The nanobody covers a patch of helices and loops on the Fe2+/Zn2+ uptake regulation protein from Bacillota. This surface takes in the target's N-terminal tail, the helix that follows it, a glycine-phenylalanine loop and neighboring stretches rich in arginine and glutamate.

Target sequence: MAKYWTRQRRQLLEYLSAHRDEQMTAQQIAGGMTSEKISISAVYRNLSVLEERGFLKRNVRENTREIYYQYIAAEECRDRLHLSCLVCGKSIHLGEDETERLIQSTLESTGFEIKKSETILYGVCESCRKQ

Starting nanobody: QVQLVESGGGSVQAGGSLRLSCAASGNIDNVVIMGWFRQGPGKEREGVASIVLETDTTYYTDSVKGRFTISQDNAKNTIYLQMNSLKPEDTAMYFCAGAERVPRNVHSASSYAYWGRGTQVTVSS

Folding the sequences together gives this model.
Amino acid sequence: MAKYWTRQRRQLLEYLSAHRDEQMTAQQIAGGMTSEKISISAVYRNLSVLEERGFLKRNVRENTREIYYQYIAAEECRDRLHLSCLVCGKSIHLGEDETERLIQSTLESTGFEIKKSETILYGVCESCRKQ
Amino acid sequence: QVQLVESGGGSVQAGGSLRLSCAASGNIDNVVIMGWFRQGPGKEREGVASIVLETDTTYYTDSVKGRFTISQDNAKNTIYLQMNSLKPEDTAMYFCAGAERVPRNVHSASSYAYWGRGTQVTVSS
Repeated sequence: MAKYWTRQRRQLLEYLSAHRDEQMTAQQIAGGMTSEKISISAVYRNLSVLEERGFLKRNVRENTREIYYQYIAAEECRDRLHLSCLVCGKSIHLGEDETERLIQSTLESTGFEIKKSETILYGVCESCRKQ
Repeated sequence: QVQLVESGGGSVQAGGSLRLSCAASGNIDNVVIMGWFRQGPGKEREGVASIVLETDTTYYTDSVKGRFTISQDNAKNTIYLQMNSLKPEDTAMYFCAGAERVPRNVHSASSYAYWGRGTQVTVSS
């Protein structure tokens, strides 16, 4: 099974899992791992593998064209839509009831089926909205 | 190729317990998630429980939460499903499955590339 992963990749995975409510650039990830010395090039290589193996979602922000990564292999991330702030990058989960209502309402009114695990709703969080 | 072999199925009365095992062999180095699916008579195959092997993160369908526990033994390349408080509606053929990518929907059978032949679980009232 996947037991041959390097210690460095496992430590990166643990960091990303602990920050699963955030979308982060490779630079932010490298800077946040201050207790483990990991080069930016090693971060990029490991992020590529983790994305390929389905641990991360990779997104491009249209306003900056920067690439952001978010951990998606946690149980609480499976059944909820994700809301991501365009200003600060903070990510939160829409409640389960609110998620189901939105999906059902959209399906009933348009016939469009929103795929929870593949959808991020972008907007501006309360803090950023209030300046 | 990856081979998955289930064992531990059988017949039990309602309220009883069973433990399923699935041993993985072959080219398994890239398998990152394994899980259990079941198919009852006249029903579609449904996800039951899955485990991300590197992190021990587990997923359960709602109908088994609190009753079933998935676990792994990395030294034996084996996953287990401990099934407690069994009900007649748990009667099904249980299949072990594996994938080289954590699926967006871990309960979607189409996302898993490797399958065992299944083991029958029968719960009588």

All structures and binding changes here are computed, not measured. Residues are numbered sequentially along each chain, without an antibody numbering scheme, and every edit is to the binder.

## Variant 1: N30D/L53Y

N30D/L53Y ranks about level with the starting design. In CDR1, N30 hydrogen-bonds to target R53, and aspartate turns this into a salt bridge. In CDR2, tyrosine keeps the leucine's packing against target M1 and also reaches A2. The added contacts bring no net benefit, perhaps because a surface ion pair recovers little more than the cost of shedding water.

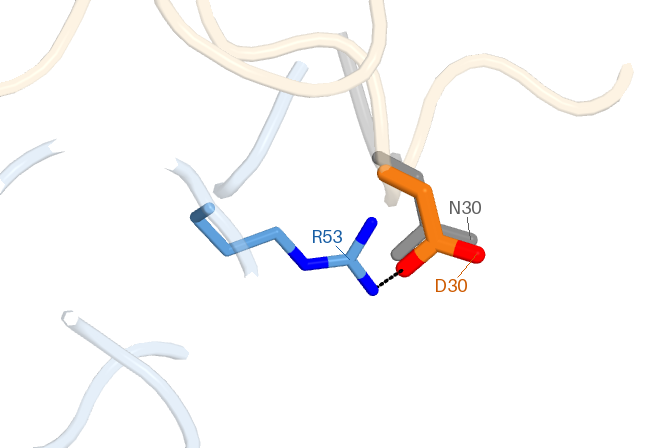
N30D beside target R53, with the old side chain in gray, the new one in orange and the target in blue. Each close-up shows one of several predicted models, with close polar atoms joined by dashes; only those that persist from model to model count as bonds in the text.

## Variant 2: R104N/A113S

With R104N/A113S, predicted affinity is essentially unchanged. In CDR3, R104 lies against target S117 and E118 and hydrogen-bonds with R78 and S117, but sits near the positive charge of target K57. Asparagine replaces all this with a hydrogen bond to E118, so relief from repulsion may offset the lost contacts. Binder position 113 has no lasting contact in either form.

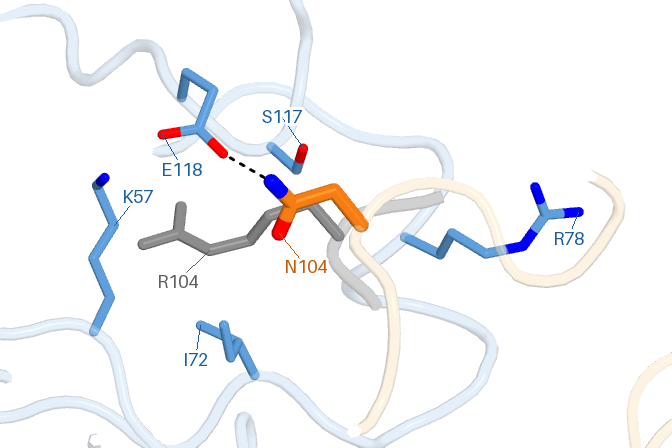
R104N among target K57, R78, S117 and E118.

## Variant 3: V32D/V52W/T57L

V32D/V52W/T57L ranks far worse. Both binder valines originally rest against target F55, and V32 also meets R53, while T57 only grazes the target around A73. The variant cannot be placed reliably, so its contacts are unknown. Aspartate plausibly puts a charge into a nonpolar contact, and tryptophan may crowd it, but no single edit can be blamed.

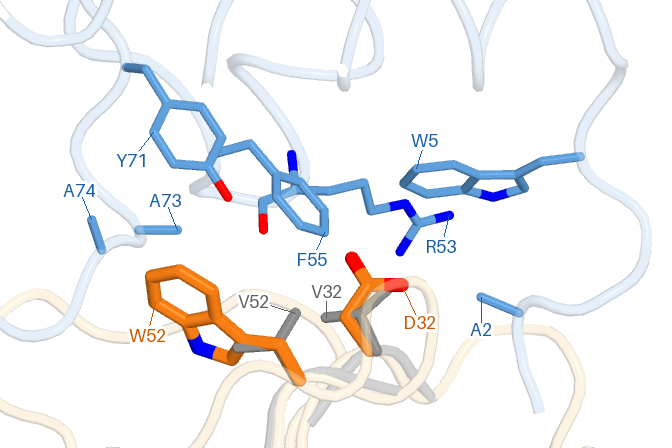
V32D/V52W laid onto the earlier design's pose, near target W5, R53, F55 and Y71.

## Variant 4: L53N/E54D/E100K

Predicted affinity falls with L53N/E54D/E100K. In the running best, binder L53 touches target M1, while binder E54 and E100 form salt bridges with target R10 and R53, respectively. No dependable pose emerges for the variant. Each edit has a possible cost: asparagine offers less nonpolar surface, aspartate has less reach, and lysine would bring a positive charge toward an arginine.

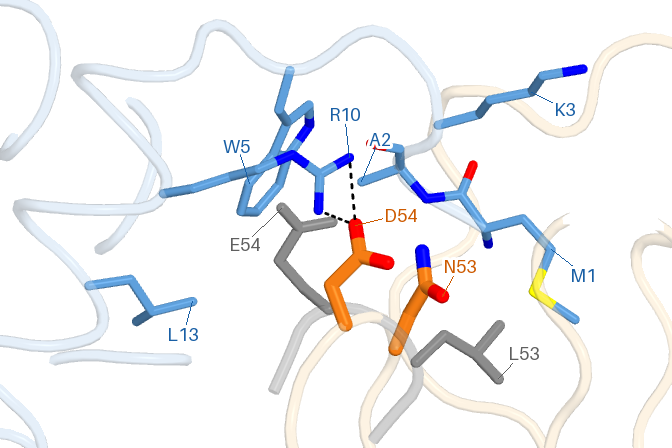
L53N/E54D near target M1, W5, R10 and L13.

## Variant 5: M34N/E54D/V102R

M34N/E54D/V102R is strongly disfavored by the calculation. Binder V102 normally sits against target G54 and F55 and shares a backbone hydrogen bond with R53, a setting that may not accommodate a long, charged arginine. Shortening binder E54 could also weaken its contacts with target W5, R10 and L13. M34 hardly meets the target, though a polar replacement might disturb the nanobody's fold. Without a reliable pose, these explanations remain inferences.

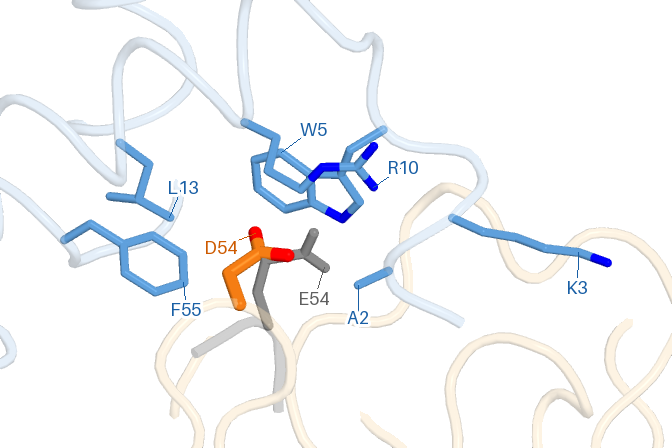
E54D with target W5, R10, L13 and F55.

## Variant 6: E54F/Y59E

E54F/Y59E leaves the ranking about where it was. Phenylalanine loses the salt bridge to target R10 but still lies against W5, R10 and L13, suggesting that packing is a useful part of this position's role. At binder 59, glutamate gives up the tyrosine's hydrogen bond to the target A73 backbone. It pairs with target R78 but also approaches the like-charged E75, and these effects may cancel.

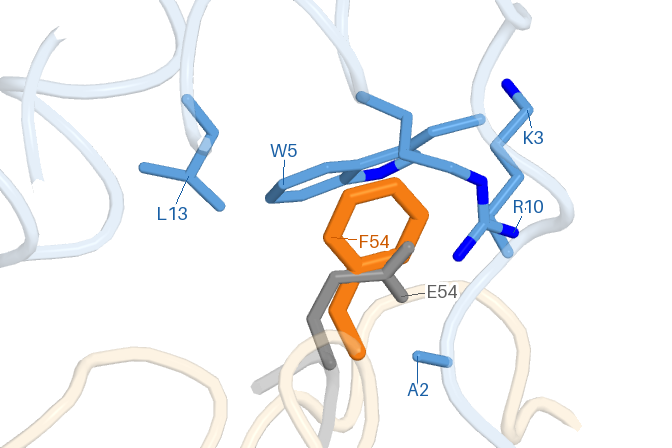
E54F beside target W5, R10 and L13.

## Variant 7: I28W/N30W

The calculation is indifferent to I28W/N30W. Binder W28 still touches target M1 but lacks the isoleucine's backbone hydrogen bond. W30 exchanges the hydrogen bond to target R53 for packing across Y4 and R53. Extra aromatic surface in CDR1 appears only to make up for the polar contacts it displaces.

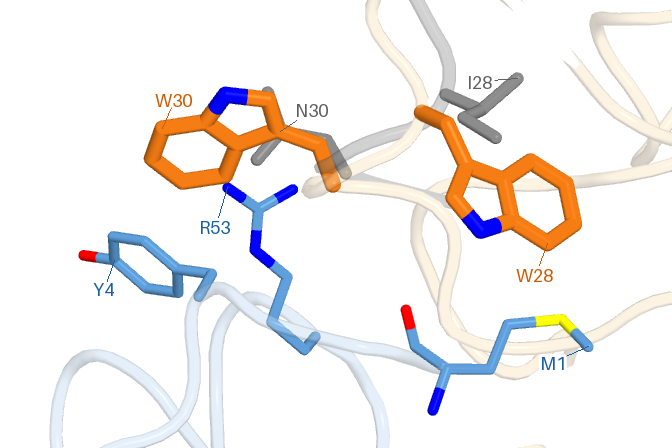
I28W/N30W with target M1, Y4 and R53.

## Variant 8: T58N/V102S/R104Y

Predicted affinity holds roughly steady with T58N/V102S/R104Y. The pose shifts, and binder Y104 engages target E75, H82 and I120 in place of the arginine's partners. S102 keeps the backbone bond to target R53 and the contact with F55, but no longer rests on G54. N58 has no stable contact. Elsewhere the binder gains contacts with target E75 and E76, while its E100 lets go of R53 and its Y59 leaves R78. This looks like an even trade between two arrangements.

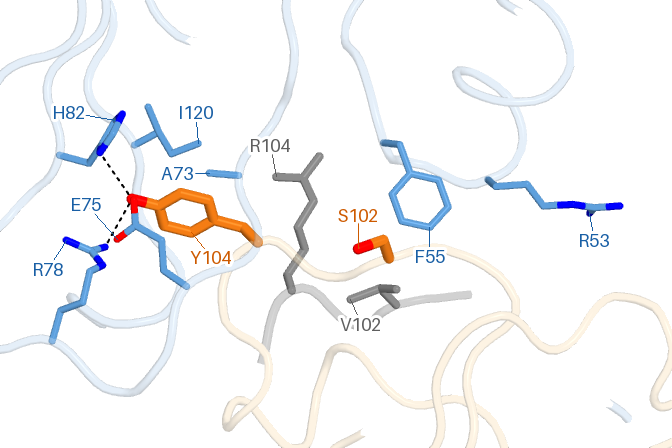
V102S/R104Y among target R53, F55, E75, H82 and I120.

## Variant 9: N30E/Y59L

N30E/Y59L also ranks about the same, leaving the starting design as the running best. Binder E30 gains a salt bridge to target R53 as binder E100 loses one, so the arginine seems merely to change partners. L59 rests on target A74, replacing the tyrosine's contacts with A73, E75 and R78.

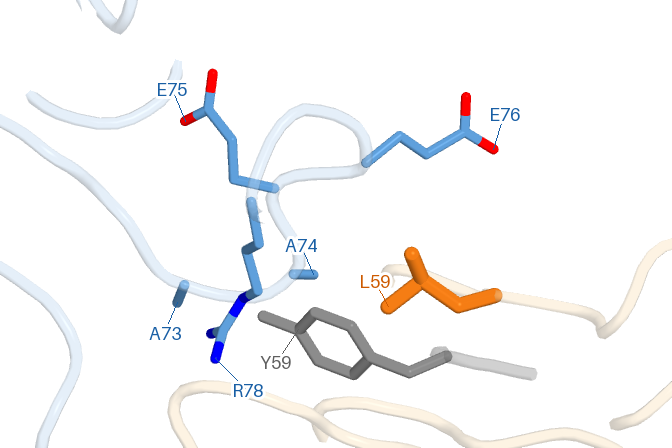
Y59L near target A73, A74, E75 and R78.

## Variant 10: N30G/T55V/V102I

Predicted affinity rises with N30G/T55V/V102I, which becomes the running best. G30 hydrogen-bonds to target R53 through its backbone. V55 keeps the contact with target L13 while replacing a hydroxyl with a methyl, a natural match for leucine. I102 retains the backbone bond to R53 and brings a larger hydrocarbon side chain to target G54 and F55. Better nonpolar fit may explain the gain, although the edits are not separated. It comes despite the loss of binder E100's salt bridge to R53.

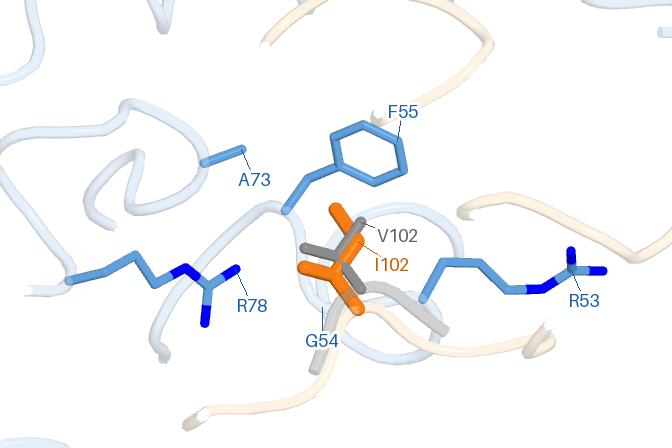
V102I with target R53, G54, F55, A73 and R78.

## Variant 11: T57I/R104N

T57I/R104N ranks better than the running best, and both edits are carried forward. Where threonine only brushes target A73, isoleucine packs against it. N104 trades the arginine's contact with target S117 and E118 for a backbone hydrogen bond to R78. Binder V32 and V55 also gain contacts with target Y4 and W5, respectively, while G30 loses its bond to R53. Since R104N is part of the neutral variant 2, T57I is the likelier contributor, but the backgrounds differ.

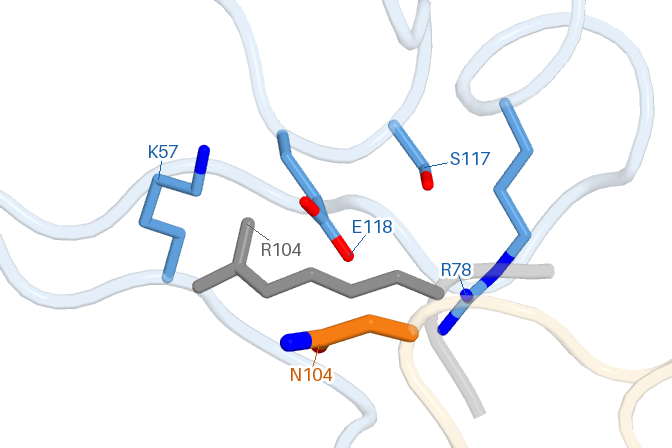
R104N beside target K57, R78, S117 and E118.

## Variant 12: D29G/I102T

For D29G/I102T, predicted affinity is far lower, and the edits are dropped. Glycine removes a side chain that touches target K3 and may loosen CDR1. Threonine puts a smaller, polar group where I102 meets target G54, F55 and R78. The new pose is too uncertain to interpret. Lost packing is plausible, but serine at 102 is tolerated in the shifted variant 8, so polarity alone is an incomplete explanation.

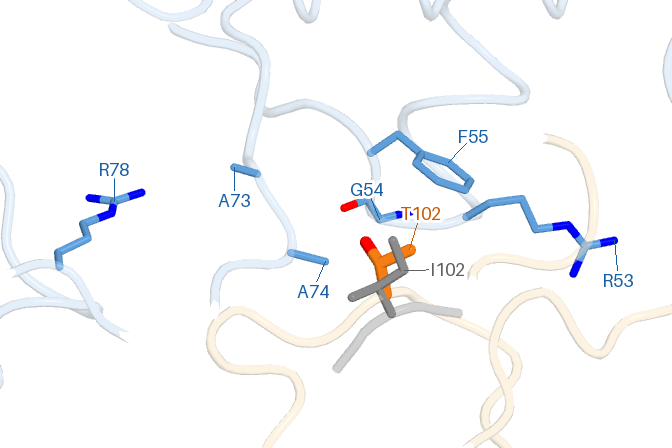
I102T near target R53, G54, F55 and R78.

## Variant 13: D56N/R101K/A113S

D56N/R101K/A113S makes no clear difference to the ranking and is not kept. Binder positions 56 and 113 lack persistent contacts before and after. Lysine at 101 loses the arginine's hydrogen bond to the target E52 backbone, but stays against R53 and adds G54. Either long, basic side chain seems to serve here.

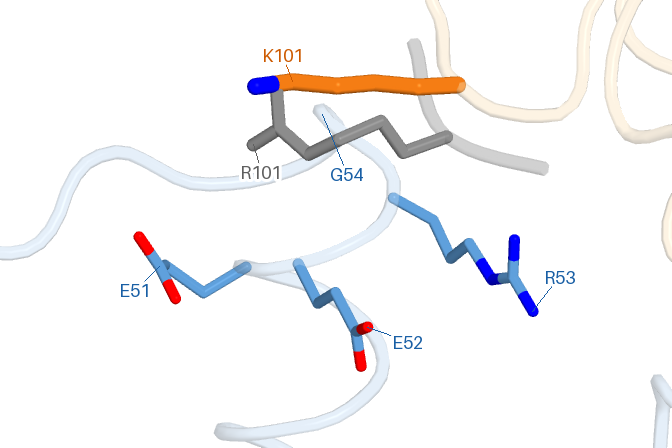
R101K alongside target E51, E52, R53 and G54.

## Variant 14: T58G/Y59I

Predicted affinity falls sharply with T58G/Y59I, so the running best stands. Isoleucine loses the tyrosine's hydrogen bond to the target A73 backbone and scarcely reaches E75 and R78. Binder V32, V55 and I57 also lose their respective contacts with target Y4, W5 and A73. Position 58 only skims E75 either way, but glycine could make the strand more flexible. Because variants 6 and 9 replace Y59 without a net penalty, the cause may lie in this particular substitution, its glycine neighbor or the newer background.

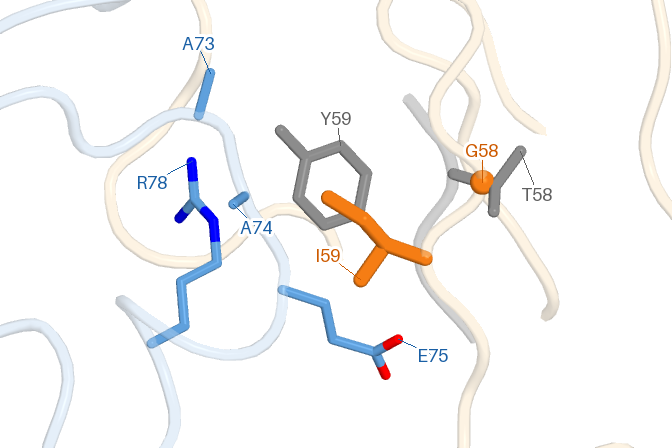
T58G/Y59I with target A73, A74, E75 and R78.

## Variant 15: V32I/N105D

V32I/N105D is favored by the calculation and becomes the running best. I32 meets the same target residues as valine, Y4, R53 and F55, and its extra carbon may fill the space between them more fully. Binder position 105 has no consistent contact as either residue, though a longer-range charge effect is possible. The contacts do not settle which edit matters.

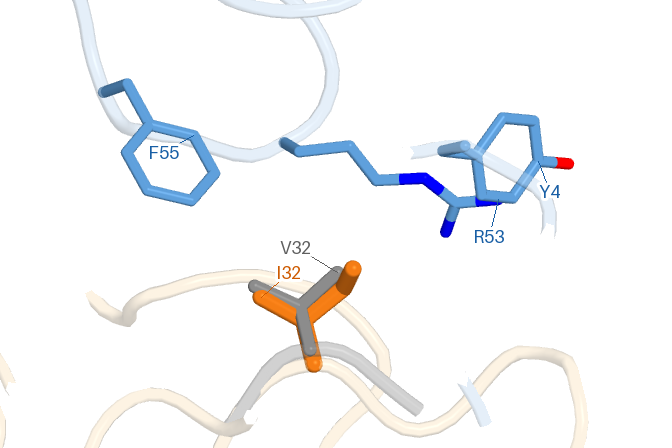
V32I among target Y4, R53 and F55.

## The overall best design

The best design carries N30G/V32I/T55V/T57I/V102I/R104N/N105D. It ranks far better than the start, and its interface is predicted with moderate confidence.

Final sequence: QVQLVESGGGSVQAGGSLRLSCAASGNIDGVIIMGWFRQGPGKEREGVASIVLEVDITYYTDSVKGRFTISQDNAKNTIYLQMNSLKPEDTAMYFCAGAERIPNDVHSASSYAYWGRGTQVTVSS

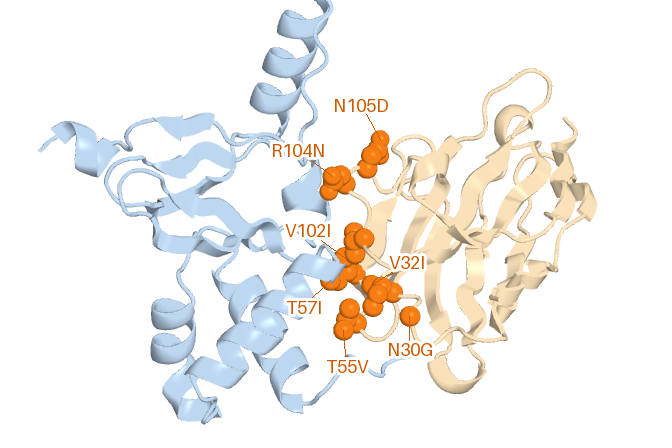
The final complex, with the target in pale blue, the binder in pale orange and side chains that differ from the start as orange spheres.

## What this target wants from a binder

The predictions favor medium-sized nonpolar side chains around target F55, supplied by binder I32, V52, I57 and I102, with V55 against target W5 and L13. Every improving variant includes a modest increase in hydrocarbon at one or more of these positions, always alongside another edit.

Polar contacts surround this center. Binder positions 100 to 102 hydrogen-bond with target E52 and R53, largely through backbone atoms, and N104 bonds with R78, S117 and E118. Position 54 appears to need enough reach to pack near target W5 and R10, which glutamate or phenylalanine provides. Tyrosine is the best-supported choice at 59, spanning target A73, E75 and R78. Nearby, framework K65 pairs with target E75 and D79.

The calculation disfavors the combinations that put charge or much greater bulk beside F55, shorten binder 54 to aspartate, or pair a new glycine with a smaller residue at 59 or 102. Variants with new salt bridges or tryptophans in CDR1 show no predicted gain. The predictions instead favor keeping the backbone hydrogen bonds of CDR3 and filling out the existing nonpolar contacts in small steps.